# Fitting a minibinder to a prealbumin-like fold

How does a small protein grip a surface where acidic, basic and oily side chains lie close together? Charged groups give up water reluctantly, while hydrocarbon favors burial, and a binder must accommodate both. Here the surface belongs to a prealbumin-like fold domain-containing protein from Hoyosella rhizosphaerae.

Target sequence: MTGDVTFSTSPGVVEVQFVSIDPADTECVAKLRDGVDSFIILDQETAVLDGDGNGTVAFTGLEPGGYWADGTCGDDVFELEQLVVPANGGTGSLDLLMELFDGIFGSS

Starting minibinder, 68 residues: NPAGGRRQYSRRELEEILEELKREMRRRGLEDMAREVERLARESPSNILAGRQMFERYLREQEAARRQ

In silico complex, binder last:
């Protein structure tokens, strides 16, 4: 395993955090897919990795509901993951927001 | 089992998954699905995993329909 991907959800948003330990990796690609037909790619974002191998992208303006997502860094592809974008007061989103704020303030 | 439960796949592992998927789809007469996953795999290797998810969903739906 040469890296990891973490998906987090909040109302209208899927945020994707990549880490890669392969020094040849300069970017990772996140794909957001339909929740029923996972062949349908709704959106795609490229995260540029920093010097520590970290990158973040977000999909916004999303309707509530189920989605599939995946990520790719270099030659490796992460397992497909099922996500739920909440309608209001998203469950679990507070913990993820706290982590993002810590990352912004603590890691520059 | 060797392919199941993994968080990350190499290009070679994905190609092996693709060939097995196509074989299983064709054995069941799903030629159109096999062609579609092959086409999509050429666009992006991650589409192979989407194809596996779609095939697994198809099998669950067929089993449910048999029980009606």
């Amino acid at each position: 395993m040469t890296g990891d991907v973490t998906f987090s959800t909040s109302p209208g948003v899927v945020e994707v955090q990549f880490v890669s330990i392969d020094p040849a990796d300069t970017e990772c690609v996140a794909k957001l897919r339909d929740g029923v037909d996972s062949f349908i790619i709704l959106d795609q974002e490229t995260a540029v990795l920093d010097g520590d191998g970290n990158g973040t992208v977000a999909f916004t303006g999303l309707e509530p509901g189920g989605y599939w997502a995946d990520g790719t860094c270099g030659d490796d592809v992460f397992e497909l993951e099922q996500l739920v974008v909440p309608a209001n007061g998203g469950t679990g989103s507070l913990d993820l927001l706290m982590e993002l704020f810590d990352g912004i303030f603590g890691s520059s | 089992n060797p392919a199941g439960g993994r968080r990350q796949y190499s290009r070679r592992e994905l190609e092996e998954i693709l060939e097995e998927l196509k074989r299983e789809m064709r054995r069941r007469g799903l030629e159109d699905m096999a062609r579609e996953v092959e086409r999509l795999a050429r666009e992006s290797p991650s589409n192979i995993l989407a194809g596996r998810q779609m095939f697994e969903r198809y099998l669950r739906e067929q089993e449910a329909a048999r029980r009606q």

Every structure and binding outcome here comes from prediction, and nothing has been measured. Each candidate is made from, and compared with, the best design so far, called the incumbent. Target residues are always marked as such, and all others belong to the binder.

## The third helix and the loops

Ala50 nestles against target Ser38 and Phe39, while Arg52 forms a salt bridge with target Glu79. What follows from Ala50Ile with Arg52Lys? Predicted affinity falls sharply, and no reliable bound arrangement emerges. Isoleucine may crowd the interface, or lysine may pair less well with the acid.

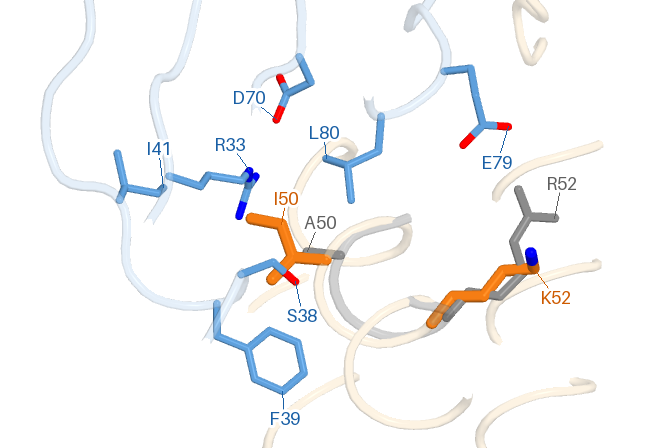
Ala50Ile and Arg52Lys overlaid on the incumbent's pose near target Ser38, Phe39 and Glu79, with old side chains gray, new ones orange and target residues blue. Dashes in these pictures mark polar contacts in a single prediction; the description keeps to bonds found in a majority of the models.

Met54 lies against target Asp37 and Phe39. How does trimming it with Met54Ala fare? The candidate ranks lower. Alanine still meets target Phe39 but misses target Asp37, and Leu49 loses touch with target Glu79. A longer side chain probably covers this patch better.

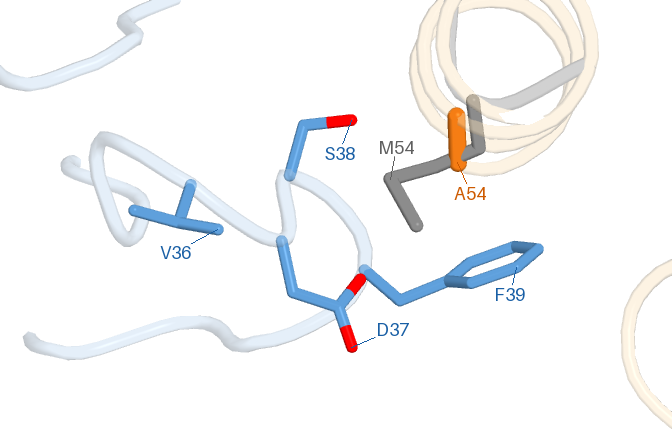
Met54Ala beside target Asp37 and Phe39.

Tyr9 pairs its backbone with target Val77 and hydrogen-bonds to target Glu79, while Ser44 bonds to target Lys31. What do Tyr9Ala and Ser44His do to these loops? Predicted affinity is much lower, and the binder's placement becomes uncertain. Lost polar contacts at either position could be responsible.

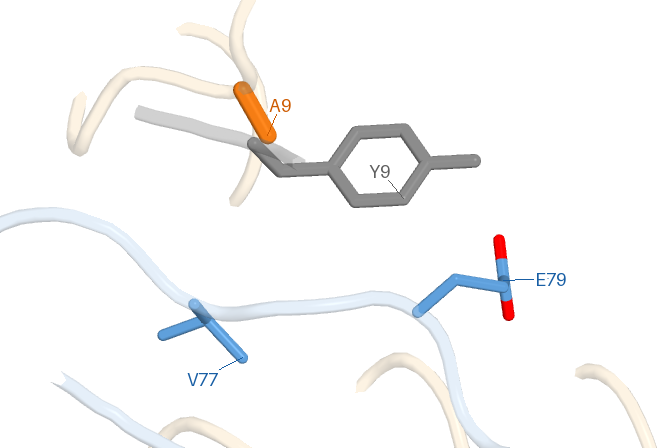
Tyr9Ala overlaid on the incumbent's pose near target Val77 and Glu79.

Gly51, in the third helix, only grazes target Phe39. What does the extra methyl group of Gly51Ala bring? It is predicted to be very harmful, leaving no dependable complex. Alanine usually suits helices, so lack of room is a likelier cause than a weakened helix.

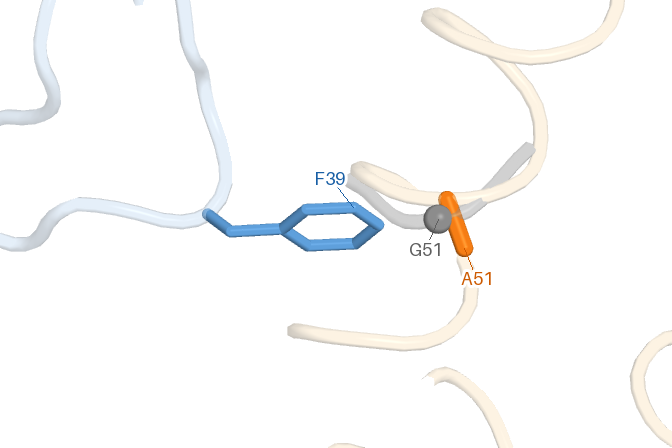
Gly51Ala beside target Phe39.

Arg57 rests against target Val36. What happens with the shorter side chain of Arg57Asn? Predicted affinity falls. Asparagine finds no lasting partner, Leu49 parts from target Glu79, and Gln53 loses its hydrogen bond to target Ser38. Arginine's reach may help seat the whole helix.

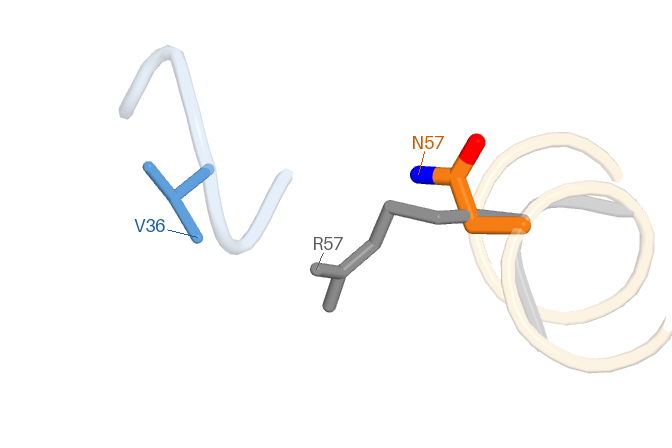
Arg57Asn beside target Val36.

Gln8 touches target Met1 and Phe78 and bonds to the backbone of target Thr2, while Gly51 skirts target Phe39. How does Gln8Asp with Gly51Phe compare? It ranks far lower and cannot be placed with confidence. Crowding at position 51 would fit the alanine result, though the aspartate may contribute.

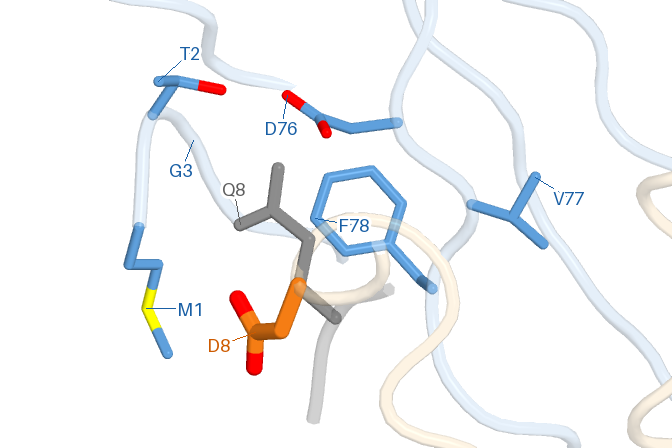
Gln8Asp overlaid on the incumbent's pose near target Met1, Thr2 and Phe78.

Ala50, beside target Phe39, also hydrogen-bonds through its backbone to target Ser38. What comes of adding an aromatic side chain with Ala50Trp? Predicted affinity falls steeply, with no clear binding arrangement. The helix probably approaches too closely here to admit tryptophan.

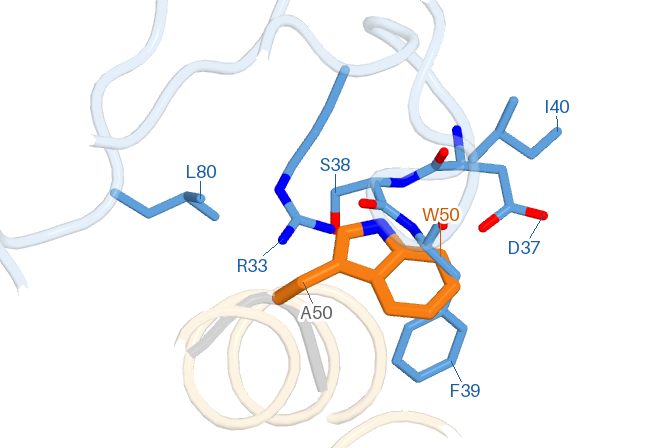
Ala50Trp overlaid on the incumbent's pose near target Arg33, Ser38 and Phe39.

## Around target Phe39 and Glu79

Leu40, in the second helix, and Met54 both contact target Phe39, and Met54 also meets target Asp37. Where does Leu40His with Met54Lys rank? It ranks higher and becomes the incumbent. Both new residues keep the ring contact, Glu36 joins them, and Lys54 forms a salt bridge with target Asp37. Ser46 trades a hydrogen bond to target Asp70 for one to target Lys31. Either substitution could account for the gain.

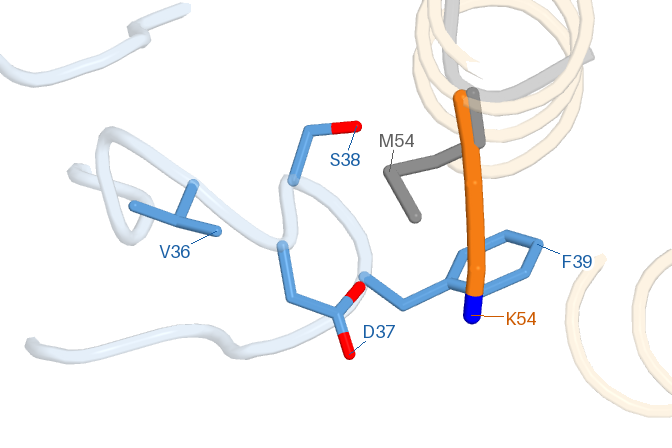
Met54Lys beside target Asp37 and Phe39.

Leu49 leans on target Glu79, and Lys54 now pairs with target Asp37. What is the effect of Leu49Glu with Lys54Arg? Together they are predicted to be very harmful, and the docking becomes unreliable. Repulsion between neighboring glutamates is plausible, although arginine's bulk may also matter.

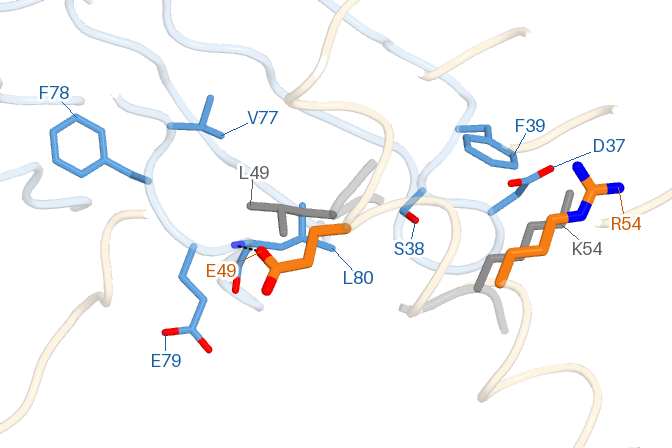
Leu49Glu and Lys54Arg near target Asp37, Phe39 and Glu79.

What if Lys54Leu exchanges the lysine, with its bridge to target Asp37 and contact with target Phe39, for plain hydrocarbon? Predicted affinity rises, and this candidate takes over as incumbent. Leucine keeps the ring contact, while the bridge disappears, as does a bond from Gln8 to the backbone of target Gly3. Hydrophobic fit seems to outweigh the charge pair, perhaps because lysine must shed water to make it.

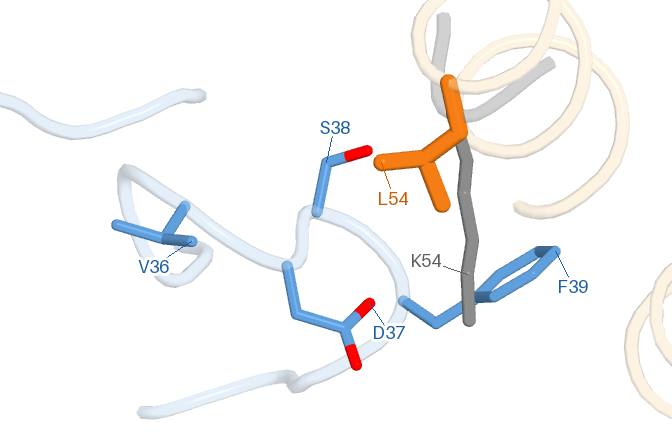
Lys54Leu beside target Asp37 and Phe39.

Ala50 and Gln53 both bond to target Ser38, and Gln53 also lies against target Trp68 and Leu80. How do Ala50Val and Gln53Pro fare together? Predicted affinity is far lower, with no trustworthy complex. Proline tends to disrupt helices, and branched valine may crowd position 50.

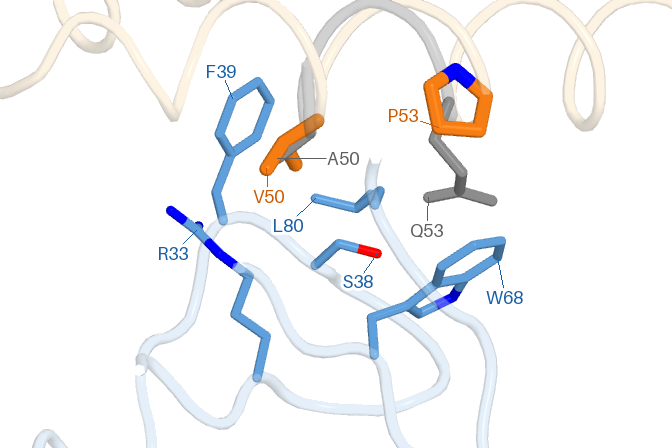
Ala50Val and Gln53Pro near target Ser38, Trp68 and Leu80.

Arg52 makes a salt bridge with target Glu79. What does Arg52Leu do on its own? The candidate ranks much lower. Leucine makes no persistent target contact, and Tyr9 loses its hydrogen bond to target Glu79. Despite new contacts elsewhere, including Leu49 with target Leu80, this charge pair appears hard to replace. Salt bridges evidently need judging individually.

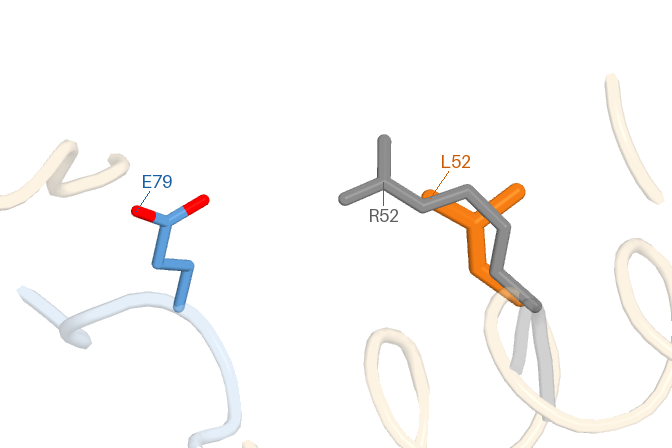
Arg52Leu beside target Glu79.

Arg6 brushes target Glu79, and Leu54 sits against target Phe39. What results from Arg6Glu with Leu54Phe? Predicted affinity falls a long way. Glu6 just reaches target Asp4, and Phe54 keeps the ring contact, so the contacts leave the drop unexplained. Extra negative charge near an acidic surface is one possibility.

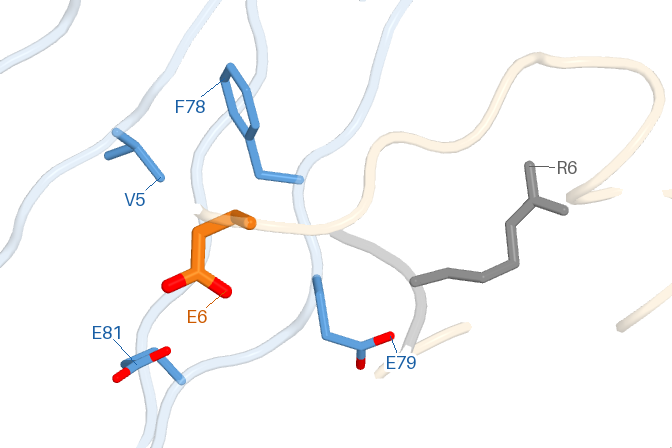
Arg6Glu near target Glu79 and Glu81, with the incumbent overlaid on the new pose.

## The target's strands and the binder's second helix

Gln8 now bonds to the backbone of target Met1 and touches target Phe78, while Ser46 bonds to target Lys31 and Arg33. How does Gln8Leu with Ser46Asp compare? It ranks about level, and the incumbent stays. Leu8 lies along target Asp76, Val77 and Phe78. Asp46 forms salt bridges with both basic residues but sits near target Asp70, so gains and costs may cancel.

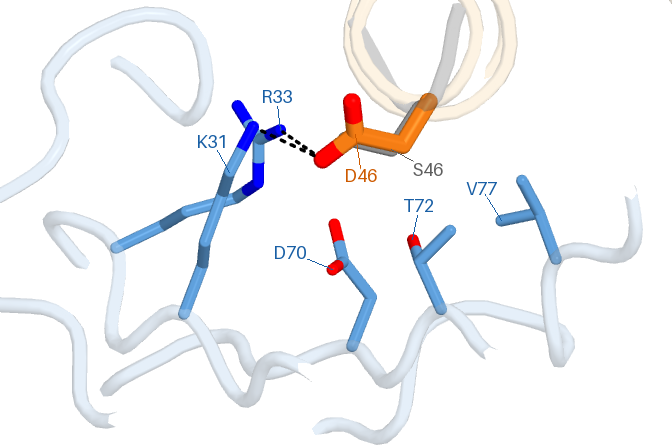
Ser46Asp among target Lys31, Arg33 and Asp70.

What about Gln8Glu alone, which puts a charge beside target Met1 and Phe78? It is predicted to be harmless, but brings no clear gain and is not kept. Glutamate touches both residues and hydrogen-bonds to target Thr2 and Gly3, a benefit that repulsion from target Asp76 may offset.

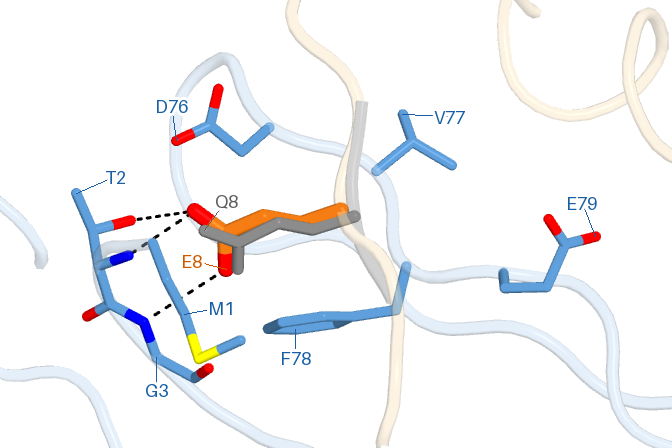
Gln8Glu near target Thr2, Gly3, Asp76 and Phe78.

Back in the third helix, Ala50 still adjoins target Ser38 and Phe39. How does Ala50Glu fare? It ranks far lower, without a well-defined placement. Every larger residue tried here, alone or paired, accompanies a steep fall, which suggests that size is the constraint.

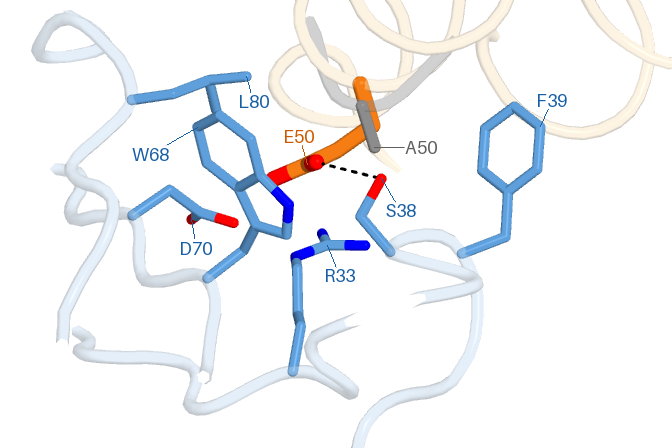
Ala50Glu near target Arg33, Ser38 and Phe39.

Val37 contacts target Phe39, and Ser46 bonds to target Lys31 and Arg33. What happens when Val37Asn accompanies Ser46Asp? Predicted affinity is higher, and both enter the incumbent. Asn37 scarcely reaches the ring, while Asp46 again bridges both basic residues and touches target Asp70 and Val77. The bridges are an appealing explanation, but they brought no net gain alongside Gln8Leu, and neither substitution is tested alone.

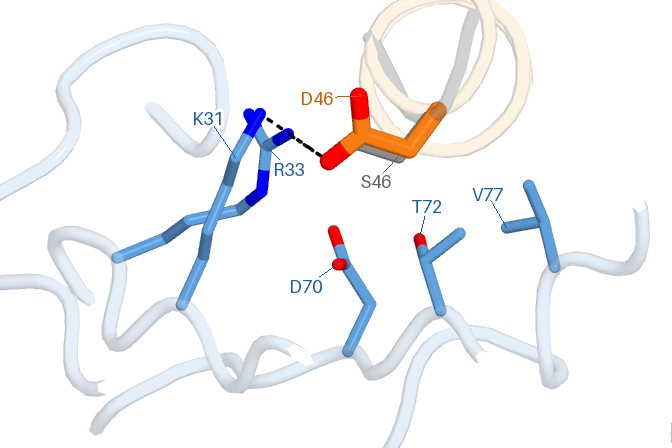
Ser46Asp with target Lys31, Arg33, Asp70 and Val77.

Glu36 lies against target Phe39. What does a hydrophobic replacement, Glu36Val, offer? Predicted affinity is essentially unchanged, so glutamate stays. Valine only skims the ring, while Arg6 gains a salt bridge with target Glu81 and Gln8 a bond to target Thr2, possibly compensating.

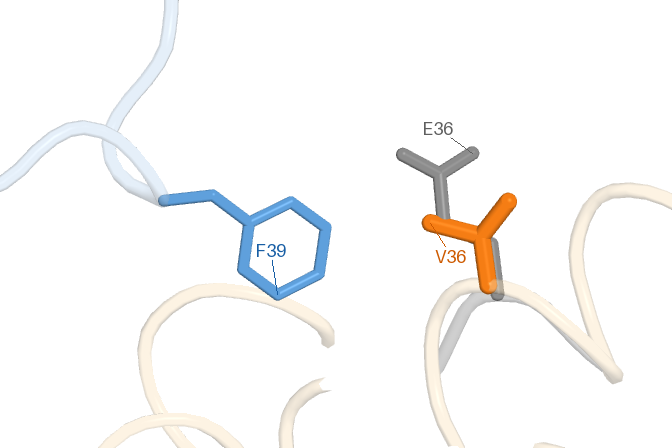
Glu36Val beside target Phe39.

And Glu36Asp, which keeps the charge but shortens the side chain touching target Phe39? It ranks about the same and is not adopted. Aspartate hardly meets the ring, suggesting that this contact contributes little.

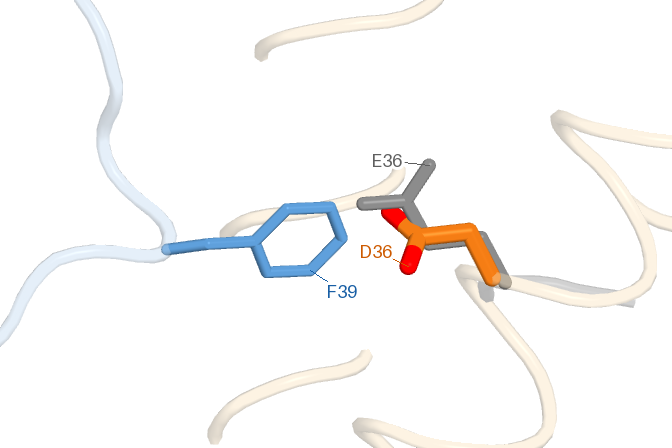
Glu36Asp beside target Phe39.

## The whole interface

The best design carries Val37Asn, Leu40His, Ser46Asp and Met54Leu. It ranks far higher than the start, and its interface is predicted with confidence.

Final sequence: NPAGGRRQYSRRELEEILEELKREMRRRGLEDMARENERHARESPDNILAGRQLFERYLREQEAARRQ

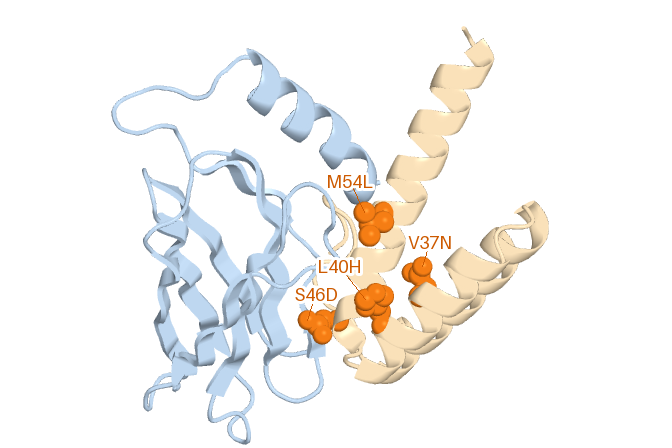
The final complex, with the target pale blue, the binder pale orange and side chains that differ from the start as orange spheres.

The predictions favor a closely seated third helix, with tiny Ala50 and Gly51 near target Phe39 and leucine at 54 against that ring. They favor arginine at 52 for target Glu79 and a long side chain at 57 for target Val36. Asp46, facing target Lys31 and Arg33, is favored in combination with Asn37, while His40 has no separately established benefit.

The modelled interface also rests on backbone pairing from Arg7 and Tyr9 to target Glu79 and Val77. Tyr9, Ser44, Leu49 and Gln53 seem worth keeping, though each is changed only in a pair. Positions 8 and 36 allow some variety. The predictions argue against adding bulk at 50 or 51, trimming 54 to alanine, shortening 57 and removing the charge at 52, and less certainly against proline at 53 or acids at 6 and 49.